Designing an antibody against a small HMA domain, one mutation at a time

The target is an HMA domain-containing protein from Archaeoglobales, and the binder is an antibody Fv, with a heavy chain (HC) and a light chain (LC).

Target sequence: MKVRLELSGLSCGGCIGVVKATLENAGAKVEKITLKEVEIEIEGDVEKYLKAIKEVGYDAKLKGKS

Starting design: VH: QVQLQESGPGLVKPSETLSLTCTVSGGSISDLRYVWTWIRQSPGKGLEWIGHIVVFGKAFYNPSLKSRLTISIDTSKTQFSLKLSSVTAADTAIYYCVRLDTLTGLDIWGQGTMVTVSS VL: DIQMTQSPSSLSASVGDRVTITCQASQDIENPLNWYQQKPGKAPKLLIYDATKLQTGVPSRFSGSGSGTDFTFTISSLQPEDIATYFCQHDYTVTSAFGGGTKVEIK

The predicted pose of the binder on its target:
Amino acid sequence: MKVRLELSGLSCGGCIGVVKATLENAGAKVEKITLKEVEIEIEGDVEKYLKAIKEVGYDAKLKGKS
Amino acid sequence: QVQLQESGPGLVKPSETLSLTCTVSGGSISDLRYVWTWIRQSPGKGLEWIGHIVVFGKAFYNPSLKSRLTISIDTSKTQFSLKLSSVTAADTAIYYCVRLDTLTGLDIWGQGTMVTVSS
Amino acid sequence: DIQMTQSPSSLSASVGDRVTITCQASQDIENPLNWYQQKPGKAPKLLIYDATKLQTGVPSRFSGSGSGTDFTFTISSLQPEDIATYFCQHDYTVTSAFGGGTKVEIK
Repeated sequence: MKVRLELSGLSCGGCIGVVKATLENAGAKVEKITLKEVEIEIEGDVEKYLKAIKEVGYDAKLKGKS
Repeated sequence: QVQLQESGPGLVKPSETLSLTCTVSGGSISDLRYVWTWIRQSPGKGLEWIGHIVVFGKAFYNPSLKSRLTISIDTSKTQFSLKLSSVTAADTAIYYCVRLDTLTGLDIWGQGTMVTVSS
Repeated sequence: DIQMTQSPSSLSASVGDRVTITCQASQDIENPLNWYQQKPGKAPKLLIYDATKLQTGVPSRFSGSGSGTDFTFTISSLQPEDIATYFCQHDYTVTSAFGGGTKVEIK
């Protein structure tokens, strides 16, 4: 399942790296990522991934599913 | 005070592997605010971003070096490392380990170590 | 790959002059554009981050402006201790790149 998350609190490419690594560690396949948005391919509940991003100091909201 | 220090051989033969370690002192390497970076500088290419690593062991590499490059982190030793295989004279440079503060930029630099690739 | 084109490659100015250095990104990078100062034999030092923000302890004569593709670094009144090479760097993606540098000298 592909989902798009809106990201906030990211100000640099290093932040993008942290979020990408966090999501991949949690089991997502990261398709696209910018300072403002990430598209991931996941199985199961999106809440797991939202929590993981919040635990590293950023914020994320579900923007859409496809 | 957080300090970074590069260590490793200053002379590497062509076709061999360049291996460097950065020791981080005066702070934790486990804080996700920071990303651990390798940068090199040569007269021919100026400052070149090599890559960086996040504390979970996920590394991101300059595409031009990616096929020869491994960056790793050891949180128990407060160190992160660079391995660059199959070196040539083009890899001769000063190598810096650098802390990226994700709130600002590359804010703490090691003093740099000269690596020469020569027979 | 995002490439940074920095100009000029060198300049010479008098103490008290206004100095301007530019960087152009090969694509829109929004704001994560940083400026560094490097004195001979030393590692670079971060001066400005996110295009316009001064790093702690950096004198206010240093400033940055711009967004997107065109960025400017300014020294409002050049001092003798500002003799250095200055670099821009984008930090927009999971990779990064530096500009070619600008060597600033006193004439």

Residues are numbered sequentially along each chain as shown, not by an antibody scheme. HMA domains typically bind metal ions through a pair of cysteines, here probably Cys12 and Cys15. The site covers those cysteines, the helix running from Gly13 to Asn25, and nearby loop residues such as Leu35, Lys36 and Tyr58. In the starting model, the HC lies along the helix, while the LC covers its beginning and reaches Leu35. Both the structures and the changes in binding are computed by a model that judges predicted interfaces; nothing here has been measured. Each step changes one or two residues in the best design so far, the incumbent.

Step 1 is D91Y in the LC. Asp91, in CDR-L3, rests against target Cys12, pairs backbone to backbone with Gly13, and adds a side-chain hydrogen bond to Gly13's backbone. Predicted binding to the target after D91Y: reduced, tentatively. The incumbent stays. The model cannot place Tyr91 reliably, so its new contacts are unknown. Losing a negative charge beside the start of a helix is one plausible reason.

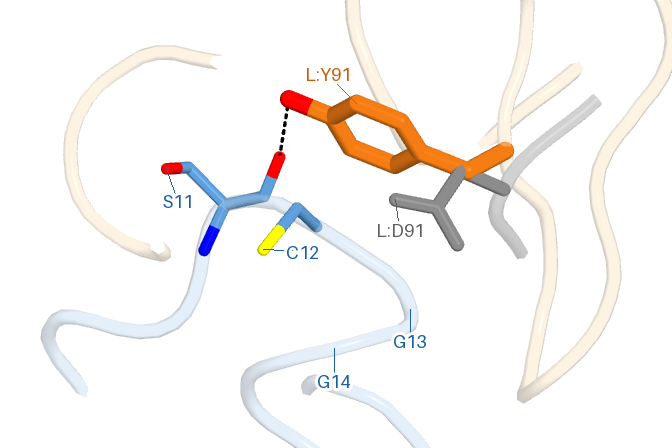
Close-up of LC D91Y near target Ser11, Cys12, Gly13 and Gly14, with the old side chain in gray, the new one in orange and the target in blue. The close-ups each come from a single predicted structure, whose polar contacts are dashed; the discussion ignores those that don't recur across predictions.

Step 2 pairs HC T102M with LC D91N. Thr102, in CDR-H3, makes a hydrogen bond from its backbone to target Ser11 and touches Cys12 and Cys15. Asp91 has the contacts just described. For the variant T102M plus D91N, the model predicts an affinity loss, and the incumbent stays. Neither new side chain has a dependable position. Asn is close to Asp in size but uncharged, which may matter, though the pair cannot be separated.

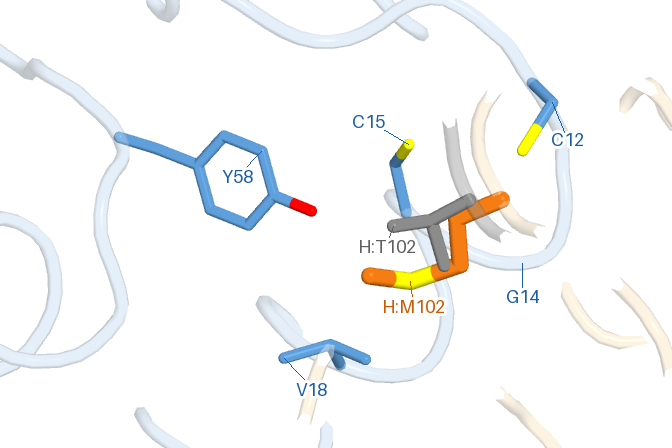
Close-up of HC T102M near target Cys12, Gly14, Cys15, Val18 and Tyr58.

Step 3 is K58R in the HC. Lys58, in CDR-H2, lies against target Ala21 and forms a salt bridge with Glu24. With K58R, predicted binding holds steady versus the incumbent, which is kept. Arg58 keeps both contacts and also packs against Glu24. The likely reason for parity is that one positive charge replaces another.

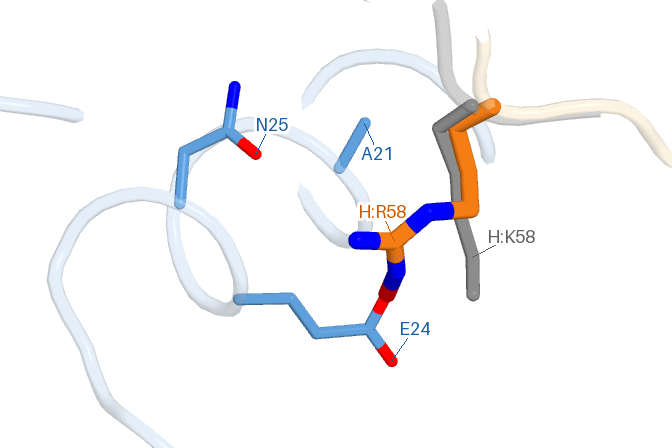
Close-up of HC K58R near target Ala21, Glu24 and Asn25.

Step 4 combines HC F56L with LC V94I. Phe56, in CDR-H2, has only slight contact with target Thr22, while Val94, in CDR-L3, sits against Ile16. Predicted binding after F56L and V94I: much improved, tentatively. Both mutations carry forward in a new incumbent. Leu56 now packs against Ala21 and Thr22, and Ile94 reaches Gly17 as well as Ile16, although LC Pro32 loses its packing on Leu35. Extra nonpolar contact probably helps, but this step cannot say which mutation matters more.

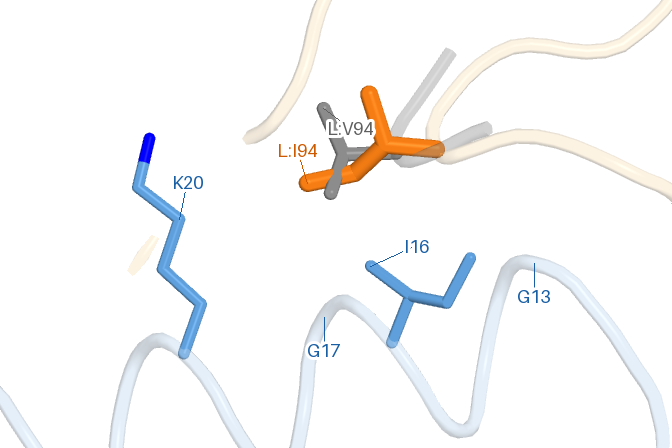
Close-up of LC V94I near target Gly13, Ile16, Gly17 and Lys20.

Step 5 brings E30W and D91F together, both in the LC. Glu30, in CDR-L1, forms a salt bridge with target Lys36; Asp91 holds its place by Cys12 and Gly13. The variant's predicted affinity shows a large loss, so the incumbent stays. Trp30 moves onto Leu35, and Phe91 packs on Cys12, Gly13 and Gly14 while keeping the backbone pairing. Elsewhere, HC Thr102 loses its backbone bond to Ser11. Two negative charges are gone, a plausible shared cause.

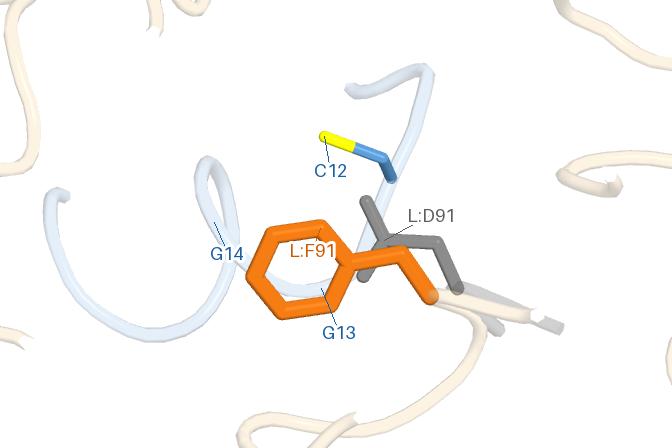
Close-up of LC D91F near target Cys12, Gly13 and Gly14.

Step 6 is Y92I in the LC. Tyr92, in CDR-L3, lies against target Leu35. With Y92I, predicted binding deteriorates sharply versus the incumbent, which remains in place. Ile92 still touches Leu35, but HC Thr102 loses contact with Gly14 and LC Ile94 loses contact with Gly17. Ile is nonpolar too, so the missing aromatic ring may be what counts.

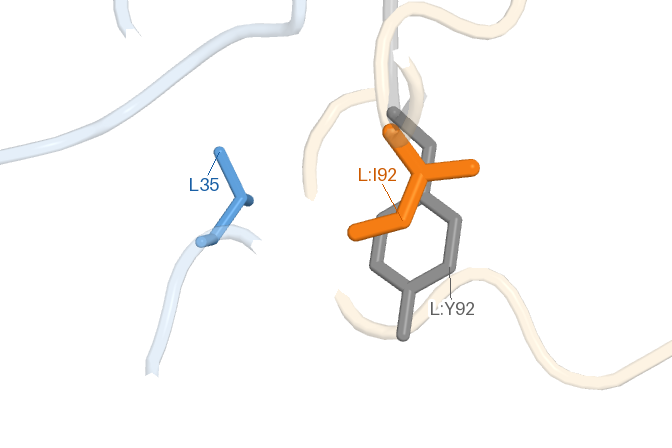
Close-up of LC Y92I near target Leu35.

Step 7 is P32V in the LC. Pro32, in CDR-L1, makes only slight contact with target Ser11 and Leu35. Predicted binding after P32V: improved, tentatively. Val32 joins the incumbent. It now packs against Cys12, while Asp91's side chain gives up its hydrogen bond to Gly13 but keeps the backbone pairing. The new nonpolar contact with Cys12 is the likeliest source of the predicted gain.

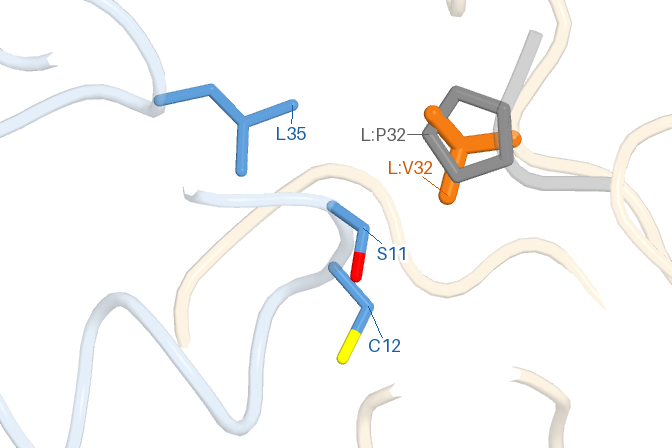
Close-up of LC P32V near target Ser11, Cys12 and Leu35.

Step 8 joins V32A and I94T, both in the LC. Val32 packs on target Cys12, and Ile94 on Ile16. For V32A plus I94T, the model predicts a large affinity loss; the incumbent stays. Ala32 has only a faint contact with Ser11, whereas Thr94 still reaches Ile16. Asp91's side-chain bond to Gly13 returns, yet the prediction still falls. Both replacements offer less nonpolar surface, a reasonable explanation for the pair.

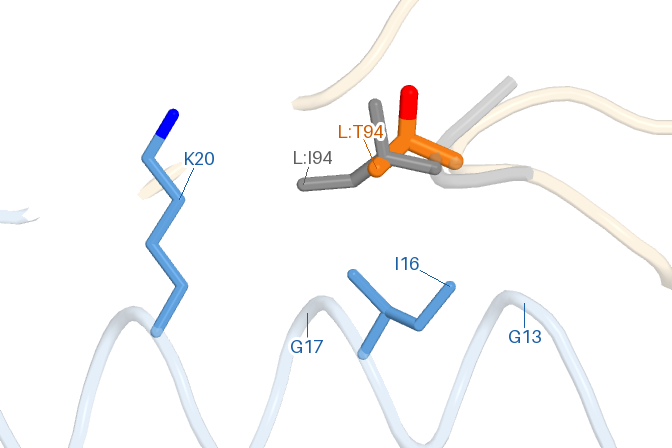
Close-up of LC I94T near target Gly13, Ile16, Gly17 and Lys20.

Step 9 makes V32N and D91Q together in the LC. Val32 covers target Cys12; Asp91 also touches Cys12 and pairs with Gly13 through its backbone. Predicted binding with V32N and D91Q is far worse than the incumbent's, so neither is kept. Asn32 makes only marginal contacts, and Gln91 retains the backbone pairing but not the packing on Cys12. In the HC, Lys58 loses its salt bridge with Glu24. A polar residue at 32 and an uncharged one at 91 may both contribute.

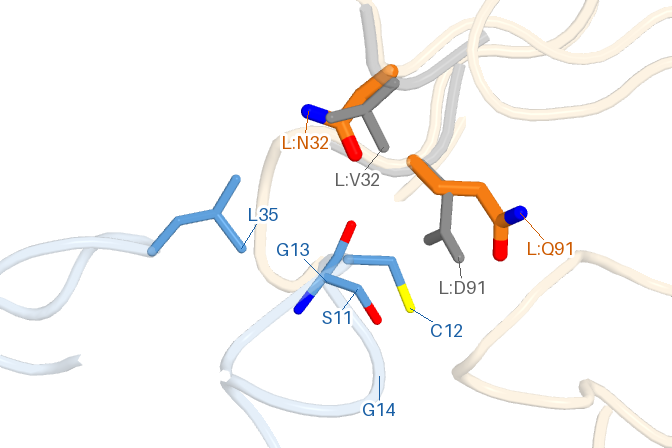
Close-up of LC V32N and D91Q near target Ser11, Cys12, Gly13, Gly14 and Leu35.

Step 10 is L56F in the HC, restoring the starting residue at that position. Leu56 packs against target Ala21 and Thr22. Predicted binding after L56F: strongly reduced, tentatively. The incumbent keeps Leu56. Phe56 touches the same two residues, so the contacts do not explain the drop; the ring's larger size may fit less well.

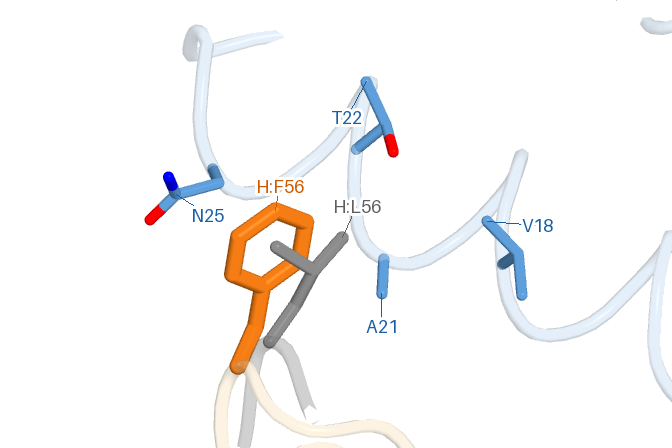
Close-up of HC L56F near target Val18, Ala21, Thr22 and Asn25.

Step 11 pairs HC T102M with LC Y92L. Thr102 bonds through its backbone to target Ser11 and packs on Cys12, Gly14 and Cys15; Tyr92 lies on Leu35. The variant's predicted affinity shows a large loss, leaving the incumbent unchanged. Met102 keeps the backbone bond and Cys15 but shifts toward Gly57 and Tyr58, and Leu92 stays on Leu35. LC Val32 also loses Cys12. The lost aromatic ring at 92 could contribute, but the two effects are not separated.

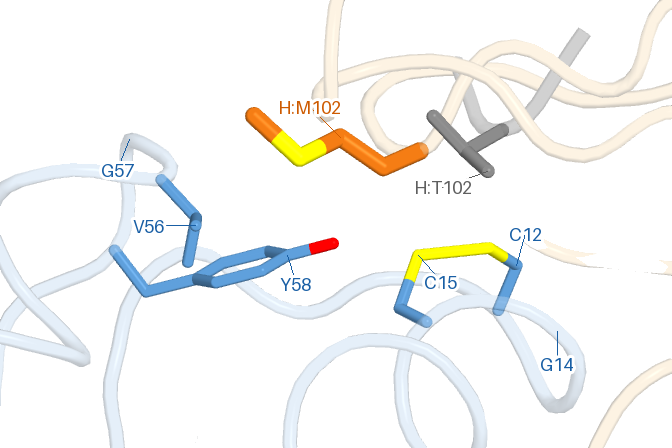
Close-up of HC T102M near target Cys12, Gly14, Cys15, Val56, Gly57 and Tyr58.

Step 12 combines K58S and F60Y in the HC. Lys58 packs on target Ala21 and bridges to Glu24; Phe60, also in CDR-H2, packs on Gly17 and Lys20. With both mutations, predicted binding holds about steady versus the incumbent, which stays as it is. Ser58 has little contact left, while Tyr60 keeps its packing and adds a side-chain hydrogen bond to Gly17's backbone. That new polar contact may offset the lost charge.

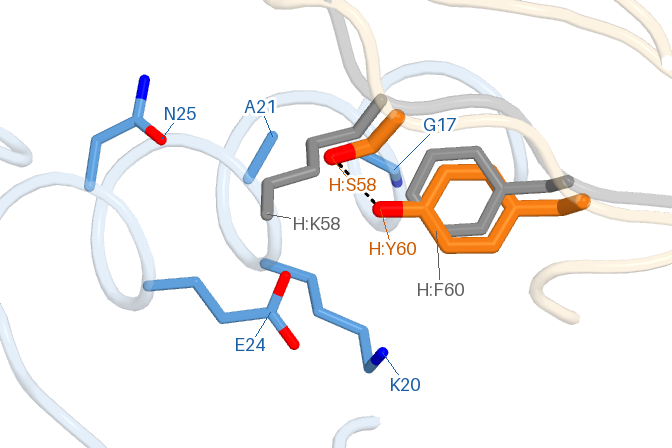
Close-up of HC K58S and F60Y near target Gly17, Lys20, Ala21, Glu24 and Asn25.

Step 13 pairs HC F60L with LC D91Q. Phe60 packs on target Gly17 and Lys20; Asp91 touches Cys12 and pairs with Gly13. Predicted binding after F60L and D91Q: reduced, tentatively. Neither is carried forward. Leu60 keeps only Lys20, and Gln91 only the backbone pairing. HC Lys58 loses its salt bridge, and HC Thr102 its packing on Cys12. The loss of a ring at 60 and a charge at 91 may both count.

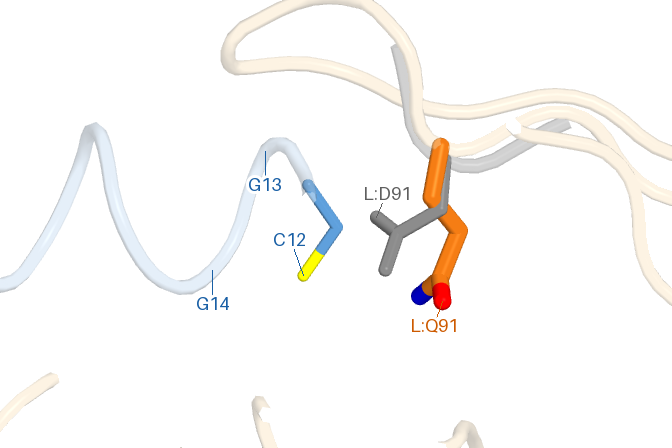
Close-up of LC D91Q near target Cys12, Gly13 and Gly14.

Step 14 joins V35T and V54F in the HC. Val35, in CDR-H1, packs on target Gly14, and Val54, in CDR-H2, on Gly17 and Val18. For this variant the model predicts a large affinity loss, and the incumbent stays. Thr35 has only weak contact with Gly14 and Val18. Phe54 packs on Val18 and Ala21, but neighboring Leu56 loses both Ala21 and Thr22. Added bulk at 54 may disturb that neighbor.

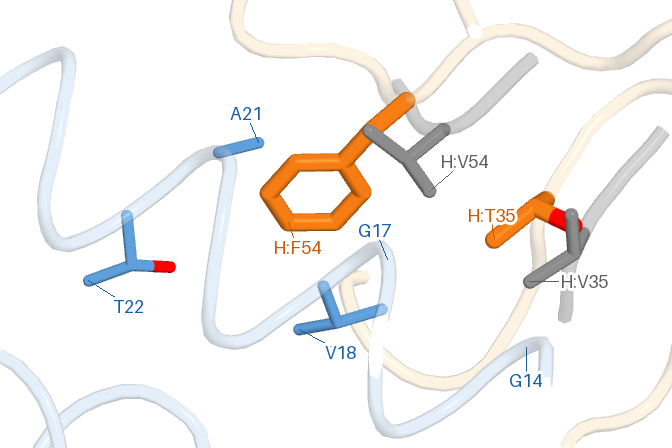
Close-up of HC V35T and V54F near target Gly14, Gly17, Val18, Ala21 and Thr22.

Step 15 combines L32H and F60Y in the HC. Leu32, in CDR-H1, packs on target Val56; Phe60 packs on Gly17 and Lys20. With L32H and F60Y, predicted binding improves over the incumbent, and both mutations are adopted. His32 still packs on Val56. Tyr60 gains a side-chain hydrogen bond to Gly17's backbone, though it no longer packs on Lys20. That bond is a plausible source of the predicted gain, but His32 may share in it.

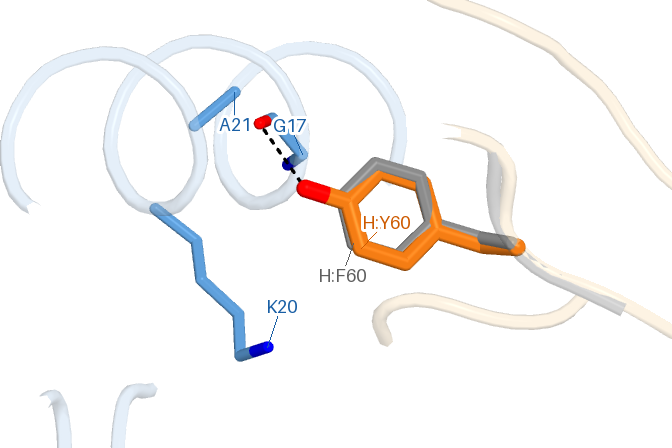
Close-up of HC F60Y near target Gly17, Lys20 and Ala21.

The steps end here, and this last incumbent is the best design overall. It carries L32H, F56L and F60Y in the HC and P32V and V94I in the LC, and its predicted binding is far better than the starting design's.

Final design: VH: QVQLQESGPGLVKPSETLSLTCTVSGGSISDHRYVWTWIRQSPGKGLEWIGHIVVLGKAYYNPSLKSRLTISIDTSKTQFSLKLSSVTAADTAIYYCVRLDTLTGLDIWGQGTMVTVSS VL: DIQMTQSPSSLSASVGDRVTITCQASQDIENVLNWYQQKPGKAPKLLIYDATKLQTGVPSRFSGSGSGTDFTFTISSLQPEDIATYFCQHDYTITSAFGGGTKVEIK

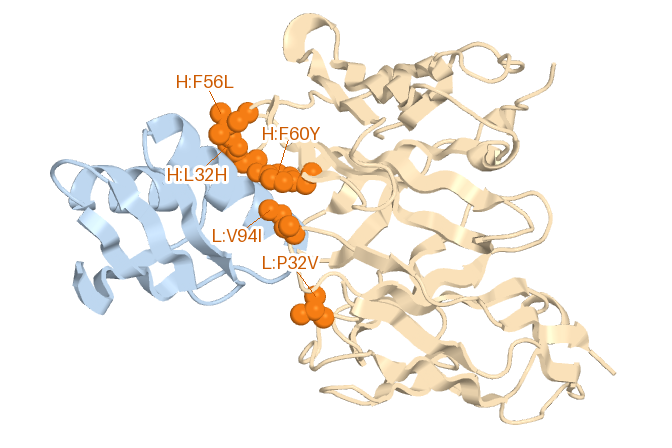
The whole final complex, with the target in pale blue, the binder in pale orange, and the side chains that differ from the start as orange spheres.

What does this target want from a binder? At the start of the helix, the predictions favor a small, negatively charged Asp at LC 91: Tyr, Asn, Phe and Gln are all predicted to do worse, though only Tyr is tried alone. Beside it, LC 32 favors Val, which is predicted to beat Pro on its own; Ala and Asn lose in paired steps. LC 92 favors aromatic Tyr over Leu35, since Ile alone is predicted to be much worse and Leu fails in a pair.

Along the helix, HC 56 favors Leu over Phe, a preference supported by the single reversal. Ile at LC 94 looks useful and Thr doubtful, but both come with partners. HC 60 seems to suit an aromatic residue, with Tyr able to reach Gly17's backbone; Leu appears only in a losing pair. HC 58 is more forgiving: Arg matches Lys in the predictions, and Ser is tolerated alongside Tyr60.

The evidence is thinner for keeping Thr at HC 102, Val at HC 35 and 54, and Glu at LC 30, because their replacements are tested only in combinations. His at HC 32 is likewise unproven by itself. Overall, the predictions favor compact nonpolar side chains against the helix, an acid at its start and an aromatic residue over Leu35. They advise against giving up the charge at LC 91, putting polar residues at LC 32, or assuming that a larger side chain will raise predicted affinity.